# Supplementary Note: Mutations in a Nanobody Interface on a Nucleotidyltransferase Family Protein

## The covered surface

The surface that the binder covers is largely greasy. A helix offers two neighbouring phenylalanines and nearby leucines, a strand ends in hydrophobic residues, and beside them lies a loop carrying charged residues. The target is a nucleotidyltransferase family protein from Hyphomicrobiales, and the sequence shown may be one domain of it. The binder is a nanobody of 121 residues. The structures are modelled, and every statement about binding rests on a computed score for the interface, not on a measurement.

Target sequence: MSKTDVMERLRQDQRDLRSRGVVSAALFGSVARGDAGPESDIDIVVRLDERRVPKGLGFFGFLDDLQQDLGRMLGRSVDVIPEPRPGSRLEREIAKDRSVVF

Starting nanobody sequence: QVQLQESGGGLVQPGGSLRLSCAASGRTFESDAMSWFRQAPGKEREFVATALDVFGRTFYADSVQGRFTVSRDNAKNTVYLQMNSLKPEDTAVYYCAIFTSKRWSVEPDYWGQGTQVTVSS

The two are predicted to dock like this:
């Protein structure tokens, strides 16, 4: 599945994602760079509405549910992370190949 | 192989303070949730606090809100739990635990051995 195909499918699901508390979504990693193989994970970073997402262990379940649902929609393994803290090493790594979906 | 080693437990009077530490080894956990759980005698293990620093998030159980502070030092691969205003109800074995990012299960991937905290007169 190409970067363009992934972005199109995520945009089609945007209303549902926003209703679940996803404010924005972007691709990173091998799919975003265009060098993914057929077995590559799809890496997605999301910004979340803090008022709408659960706290504590519920937060992990929320991310797990989101990750599983997107994997079913896309037919591929999906890794979801929340936005890294500004200035973090992970933020800088994601920035290298970030592709904004919405 | 991942290992988690808690320290800092002990006996303290009500209203007192303790600081727990958990040193992780085997790999770095900068992007993972480093968390604390506790288990009182005869009760189920329960969530206490988590530090997911790289994502700017900390979470606390309602029962410890305002009294406990979780923090971490990623250079030392260590998470801390500062426990203030301790109550007899805080008596438990405290466990360090790690949730690996990108798996996001409701069960931790790694557990420490635990350290006893006793709050008693």
């Amino acid at each position: 599945m190409s970067k363009t195909d992934v972005m199109e499918r995520l945009r089609q699901d945007q209303r549902d994602l926003r209703s679940r508390g996803v404010v924005s979504a972007a691709l990173f990693g091998s799919v975003a760079r265009g060098d993914a193989g057929p077995e590559s994970d799809i890496d997605i970073v999301v910004r979340l509405d803090e008022r709408r997402v659960p706290k504590g262990l519920g937060f992990f379940g929320f991310l797990d549910d989101l990750q599983q649902d997107l994997g079913r929609m896309l037919g591929r393994s999906v890794d979801v992370i929340p936005e890294p803290r500004p200035g973090s090493r992970l933020e800088r790594e994601i920035a290298k190949d970030r592709s904004v979906v919405f | 192989q991942v290992q988690l080693q808690e320290s800092g437990g002990g006996l303290v009077q009500p209203g007192g303070s303790l600081r727990l530490s958990c040193a992780a080894s085997g790999r770095t956990f900068e992007s993972d949730a480093m968390s604390w759980f506790r288990q009182a005698p005869g009760k189920e293990r329960e969530f206490v606090a988590t530090a997911l620093d790289v994502f700017g998030r900390t979470f606390y159980a309602d029962s410890v809100q305002g009294r406990f502070t979780v923090s971490r030092d990623n250079a030392k691969n260590t998470v801390y739990l500062q426990m203030n205003s301790l109550k007899p109800e805080d008596t438990a074995v405290y466990y360090c635990a790690i949730f690996t990012s990108k798996r996001w299960s409701v069960e931790p991937d790694y557990w420490g051995q635990g350290t006893q905290v006793t709050v008693s007169s």

Residues are numbered sequentially along each chain, so the nanobody numbers do not follow an antibody scheme. In the starting design, binder W104 in CDR3 packs against target F60, L63, D64, I81 and P82, and its side chain hydrogen-bonds to the backbone of target V80. Binder F55, in CDR2, covers target I81, P82, P84 and L90. Around them, binder F99 lies on target L57 and F60, binder F59 meets target K55, G56 and F59, and binder E30 forms a salt bridge with target R89. The starting design is the first running best.

## The base of CDR2 and the end of CDR3

The first candidate carries T50P in CDR2. In the running best, T50 makes only slight contact with target F60. The candidate scores below the running best, which stays in place. P50 has no lasting contact with the target, and binder F55, R57 and F59 each lose a contact nearby, although binder D53 gains a salt bridge with target R85. Proline's rigid ring probably disturbs the loop around it.

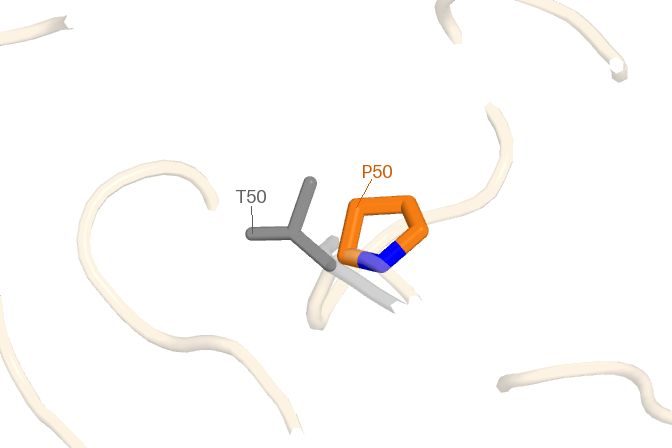
Close-up of T50P, with the old side chain in gray and the new one in orange; target residues would be blue, but none is close enough to be drawn. Here and below, any dashes link polar atoms that lie close in one sampled model; some don't hold up in repeat predictions, and the text doesn't count them.

The next candidate combines two CDR2 mutations, L52K and R57K. L52 lightly touches target F59 and F60, while R57 pairs with target E50 and packs on target F59. Predicted affinity is far lower, and the running best is unchanged. The model does not settle on a reliable placement, so there are no new contacts to interpret. A plausible reason is that K52 brings a charge to face two phenylalanines, but the pair does not show which mutation does the harm.

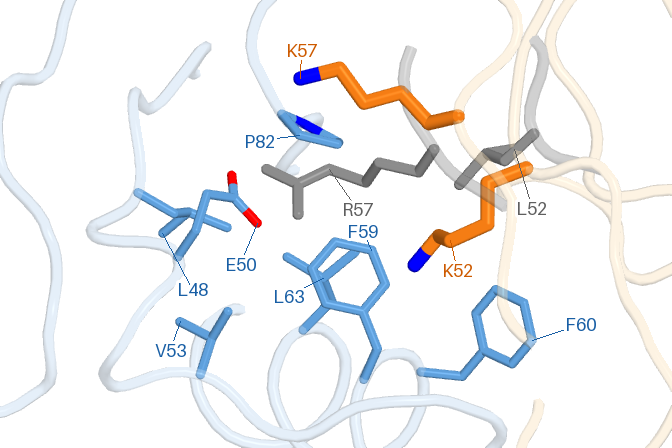
Close-up of R57K and L52K, with the variant laid onto the earlier design's pose, near target E50, F59 and F60.

S105R then changes a CDR3 residue that just grazes target F60. The candidate scores level with the running best and is not carried forward. R105 touches F60 as lightly as S105 does, and binder W104 loses its contact with target P82. The long, flexible arginine can probably point away from the greasy surface, neither helping nor hurting much.

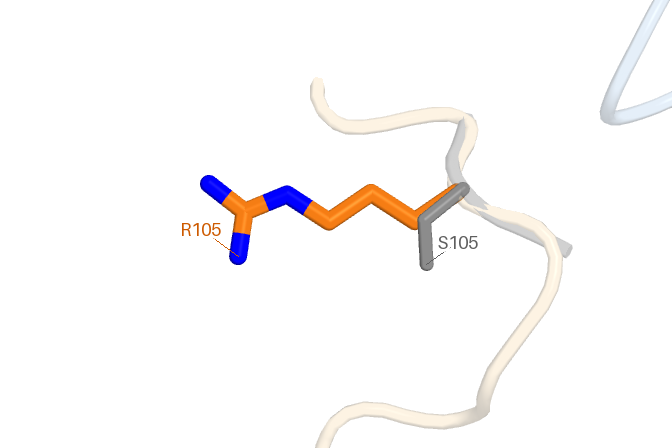
Close-up of S105R, with no target residue close enough to be drawn.

## The arginine side and the strand edge

Another candidate joins E30Y in CDR1 to V54E in CDR2. E30 holds a salt bridge with target R89; V54 packs on target L90 and shares a backbone-to-backbone hydrogen bond with target R85. The candidate scores far below the running best, which is kept. No dependable pose emerges, so the fate of these contacts is unknown. Tyrosine cannot supply the negative charge that faced R89, which may contribute, though the two mutations are not separated.

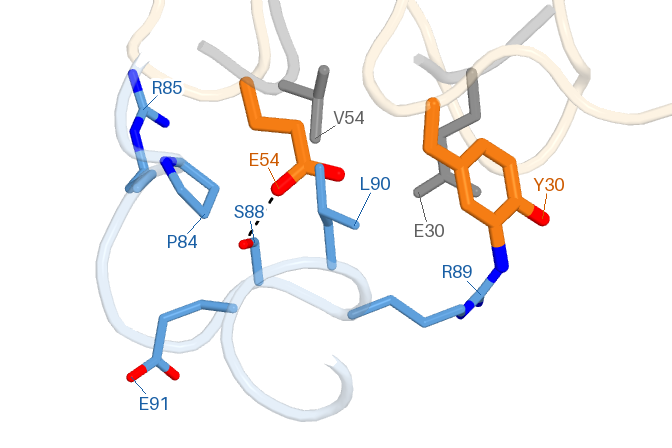
Close-up of V54E and E30Y near target R85, R89 and L90.

In CDR3, K102Y and S105Y are made together. The backbone of K102 hydrogen-bonds to target Q67 and its side chain lies against target D79, while S105 brushes target F60. The result is a large drop in predicted affinity, and the running best remains. The modelled interface is again too uncertain to read. Y102 gives up a positive charge beside the acidic D79, a possible cost, but Y105 could equally be responsible.

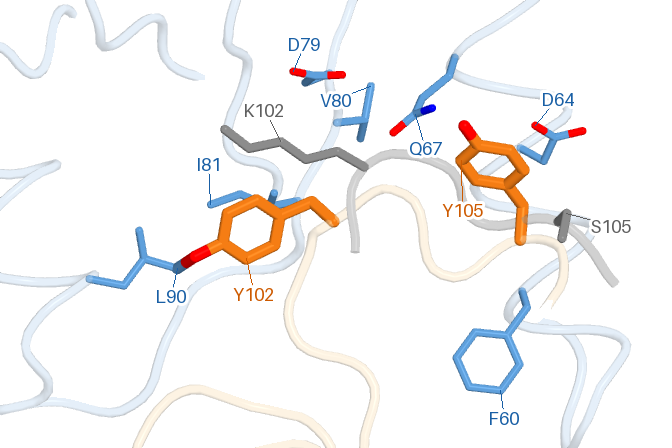
Close-up of K102Y and S105Y near target F60, Q67 and D79.

D53W and V54L alter neighbouring residues at the tip of CDR2. Both positions reach target R85 through backbone hydrogen bonds, and V54 also packs on target L90. This candidate, too, scores far below the running best and is dropped. Its contacts cannot be assigned with any confidence. Tryptophan is much bulkier than aspartate and may not fit beside R85, yet the added bulk of L54 is not ruled out.

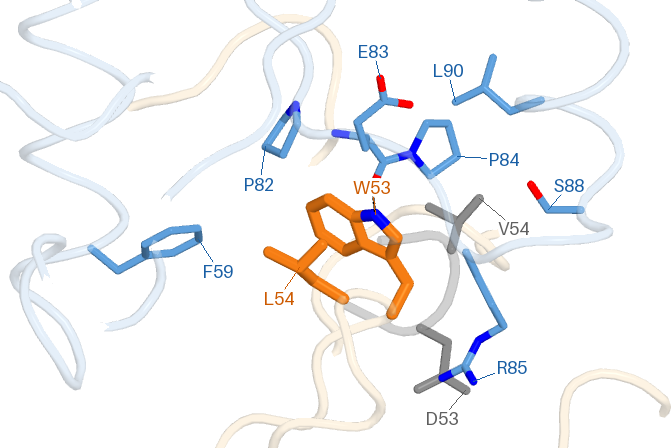
Close-up of D53W and V54L near target P82, R85 and L90.

## Aromatic residues around the target helix

F59P and K102T pair a CDR2 mutation with one in CDR3. F59 packs on target K55, G56 and F59; K102 has its backbone hydrogen bond to target Q67 and its contact with target D79. The candidate's predicted affinity is lower, so the running best stands. P59 keeps only G56, and T102 retains no more than light contact with Q67 and D79. Losing an aromatic ring and a positive charge would fit this result, but their shares are unknown.

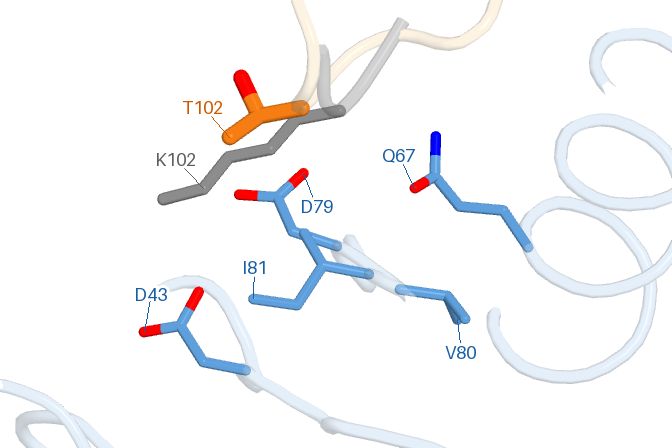
Close-up of K102T near target Q67, D79 and V80.

The candidate with T50V and R103N changes two residues at the margins of the contact: T50 lightly meets target F60, and R103 lightly meets target D64 and Q67. It scores far below the running best and goes no further. The model gives no trustworthy arrangement. N103 lacks the positive charge that sat near acidic D64, which may matter, but such slight starting contacts do not account for so large a drop.

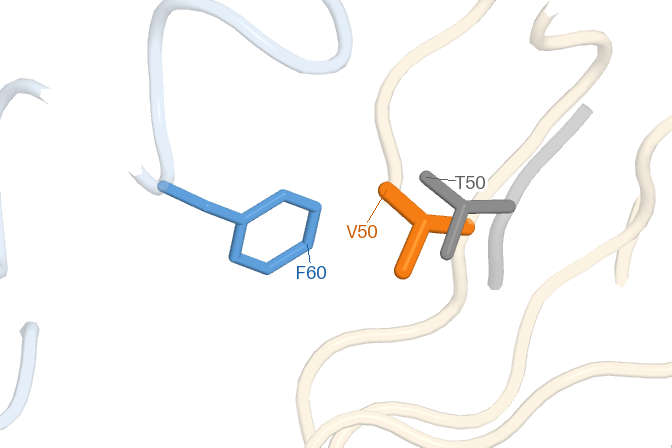
Close-up of T50V near target F60.

F99W and K102R follow, both in CDR3. F99 packs on target L57 and F60, and K102 has its hydrogen bond to target Q67 and its contact with target D79. Predicted affinity falls far below that of the running best, which is retained. The new side chains cannot be placed reliably. Tryptophan's extra size may crowd the surface around F60, although the pair leaves the effect of R102 open.

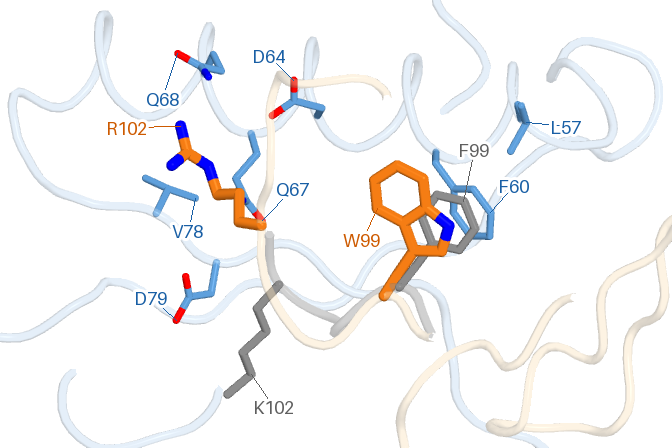
Close-up of K102R and F99W, with the variant laid onto the earlier design's pose, near target L57, F60 and D79.

A33V in CDR1 and W104L in CDR3 are tried together. A33 packs on target F60, and W104 has the broad set of contacts described at the outset, including its side-chain hydrogen bond to the backbone of target V80. The pair scores far below the running best and is set aside. No credible pose is available. Leucine is smaller than tryptophan and cannot make that hydrogen bond, a likely part of the loss, but V33 changes alongside it.

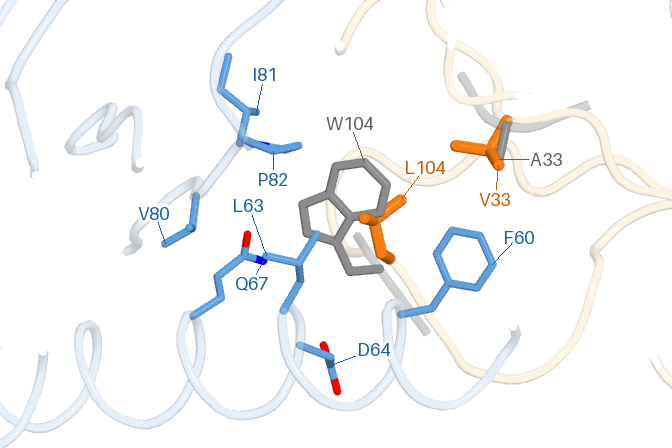
Close-up of W104L and A33V near target F60, L63, V80 and P82.

With F99L and S105G, CDR3 changes at a residue packed on target L57 and F60 and at one that only skims F60. The running best again holds its place, because this candidate's predicted affinity is far lower. Its interface is not resolved well enough to list contacts. Leucine is greasy but lacks an aromatic ring to set against F60, which may be one reason; G105 may be another.

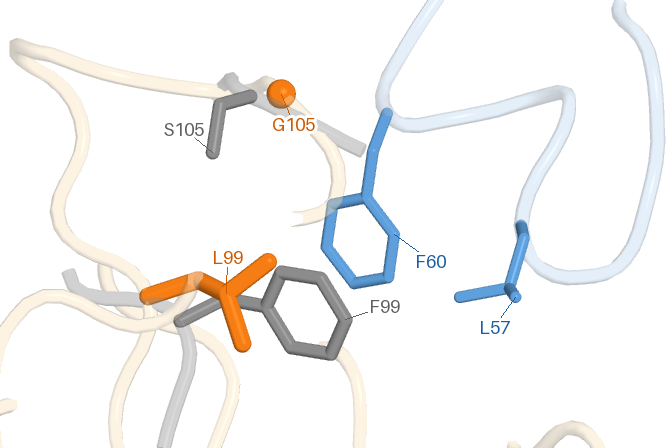
Close-up of F99L and S105G near target L57 and F60.

## The CDR2 tip and the neighbouring loops

F55M acts alone on the CDR2 residue that covers target I81, P82, P84 and L90. The candidate scores below the running best and is not adopted. M55 packs on target F59 and P82 instead, losing I81, P84 and L90. Two contacts appear nearby, a salt bridge between binder D53 and target R85 and packing of binder V54 on target P84, but they do not make up the difference. Methionine probably covers this surface less well than a flat aromatic ring.

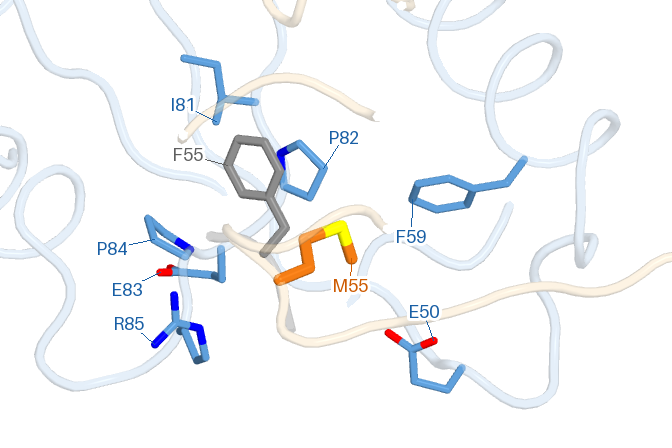
Close-up of F55M near target F59, I81, P82 and P84.

S105Y is now made on its own, at the CDR3 position that barely reaches target F60. It scores far below the running best, which does not change. Once more the pose is too doubtful to interpret. This mutation alone is therefore enough for a large loss, without K102Y. Since R105 is tolerated, size by itself is not the explanation; a stiff aromatic ring may be harder to accommodate than a flexible arginine.

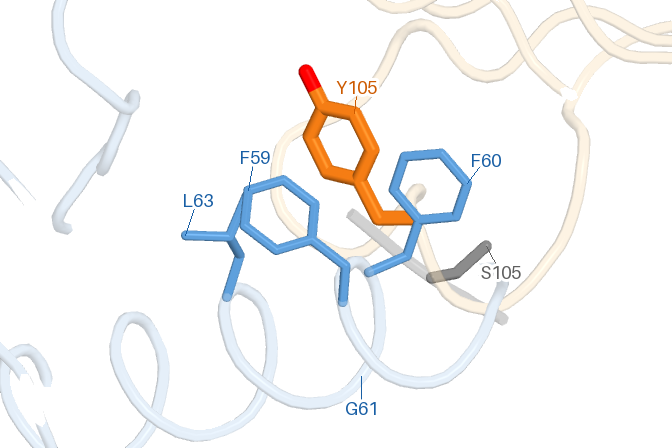
Close-up of S105Y, with the variant laid onto the earlier design's pose, near target F59, F60 and L63.

V54A trims the CDR2 residue that packs on target L90 and shares a backbone-to-backbone hydrogen bond with target R85. The candidate scores above the running best and replaces it. A54 keeps the hydrogen bond but gives up the packing on L90, and binder W104 loses P82. The contact list alone does not explain the gain; perhaps the smaller side chain simply sits more easily here.

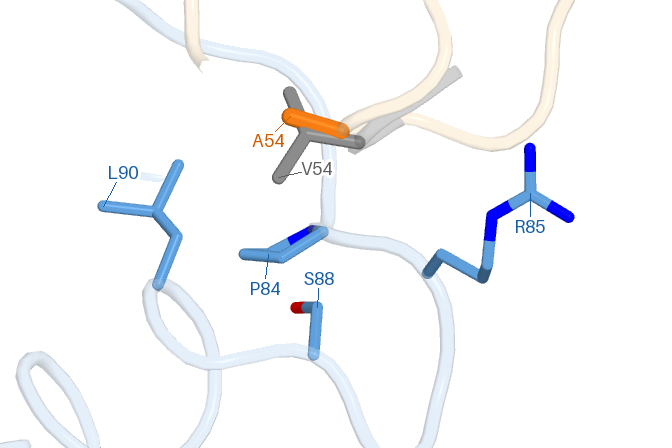
Close-up of V54A near target P84, R85 and L90.

Built on that design, the following candidate adds R57L in CDR2 and F99H in CDR3. R57 has its salt bridge with target E50 and packs on target F59, while F99 packs on target L57 and F60. Predicted affinity is higher, and this becomes the running best. L57 still packs on F59 without the salt bridge, and H99 still packs on F60. Binder L52 now packs on F60, and binder D53 forms a salt bridge with target R85, while binder F55 loses P84 and binder K102 loses D79. Leucine suits a greasy neighbour such as F59, but the gain belongs to the pair.

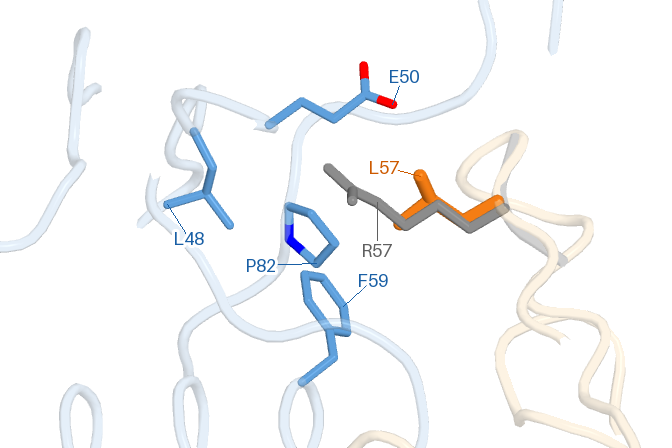
Close-up of R57L near target E50 and F59.

## From CDR1 to the centre of CDR3

S31Y and L52F enlarge one residue in CDR1 and one in CDR2. S31 makes slight contact with target L90, and L52 packs on target F59 and F60. The candidate scores far below the running best, which is kept. Y31 does pack on L90, F52 keeps both phenylalanines, and binder F55 regains P84. The listed contacts therefore do not explain the loss; crowding by the larger side chains is only a possibility.

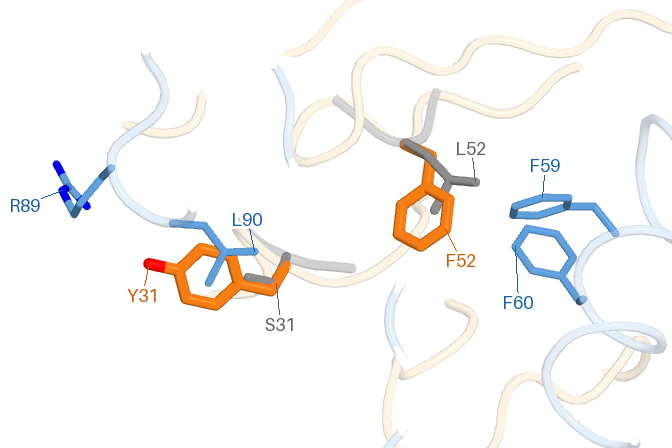
Close-up of L52F and S31Y near target F59, F60, R89 and L90.

W104I tests the central CDR3 residue alone. W104 packs on target F60, L63, D64, I81 and P82, and its side chain hydrogen-bonds to the backbone of target V80. Predicted affinity is far lower, and the running best stays. I104 reaches only F60 and L63, and the hydrogen bond to V80 is gone. Binder K102 also loses its backbone hydrogen bond to target Q67. Isoleucine is probably too small, and it has no polar group to replace the one in tryptophan.

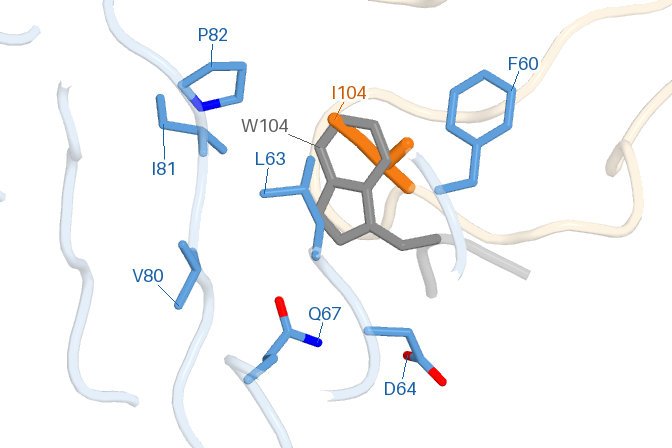
Close-up of W104I near target F60, L63, V80, I81 and P82.

T28I in CDR1 and K102R in CDR3 come together. T28 has no lasting contact with the target, and K102 has its backbone hydrogen bond to target Q67. The candidate scores above the running best and takes its place. I28 still has no lasting contact, and the backbone of R102 keeps the bond to Q67, so the contacts do not show where the gain comes from. Arginine does preserve the positive charge near target D79.

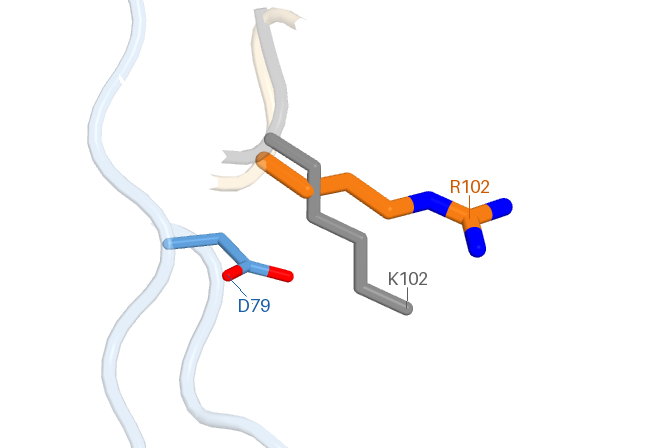
Close-up of K102R near target D79.

## The final interface

This last candidate is the best design overall. It carries T28I, V54A, R57L, F99H and K102R, and its predicted affinity is far higher than that of the starting design.

Final nanobody sequence: QVQLQESGGGLVQPGGSLRLSCAASGRIFESDAMSWFRQAPGKEREFVATALDAFGLTFYADSVQGRFTVSRDNAKNTVYLQMNSLKPEDTAVYYCAIHTSRRWSVEPDYWGQGTQVTVSS

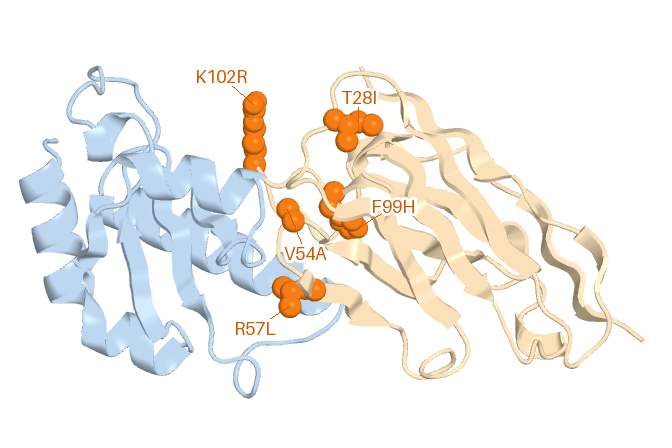
The whole final complex, with the target in pale blue, the binder in pale orange, and the side chains that differ from the start as orange spheres.

## What this target wants from a binder

The predictions favor a broad aromatic anchor at binder position 104, over target F60, L63, I81 and P82, with a polar group that can reach the backbone of target V80. Tryptophan does this; isoleucine alone costs a great deal, and leucine does too in a pair. Position 55 also favors an aromatic ring on target I81, P82 and L90, since methionine alone scores lower.

At the CDR2 tip, a small residue at 54 is favored, with the backbone hydrogen bond to target R85 intact. D53 adds a salt bridge to R85 in the final model, and its replacement by tryptophan is tested only alongside V54L. Position 52 seems to want leucine on target F59 and F60, as lysine and phenylalanine both appear in poor pairs. Leucine at 57 and histidine at 99 sit in a favorable pair, which suggests greasy contact with target F59 and a modest aromatic ring on target F60. Position 59 likely benefits from its ring, though proline is tried only with K102T.

A positive charge at 102, near target D79, fits the best design, but arginine falls in one pair and gains in another, so its own effect is unsettled. Proline at 50 and tyrosine at 105 are best avoided, each scoring lower alone. The salt bridge from position 57 to target E50 appears dispensable when leucine takes its place. More broadly, the predictions favor preserving the well-packed centre and making modest changes around it, because added bulk or extra contacts do not reliably raise predicted affinity.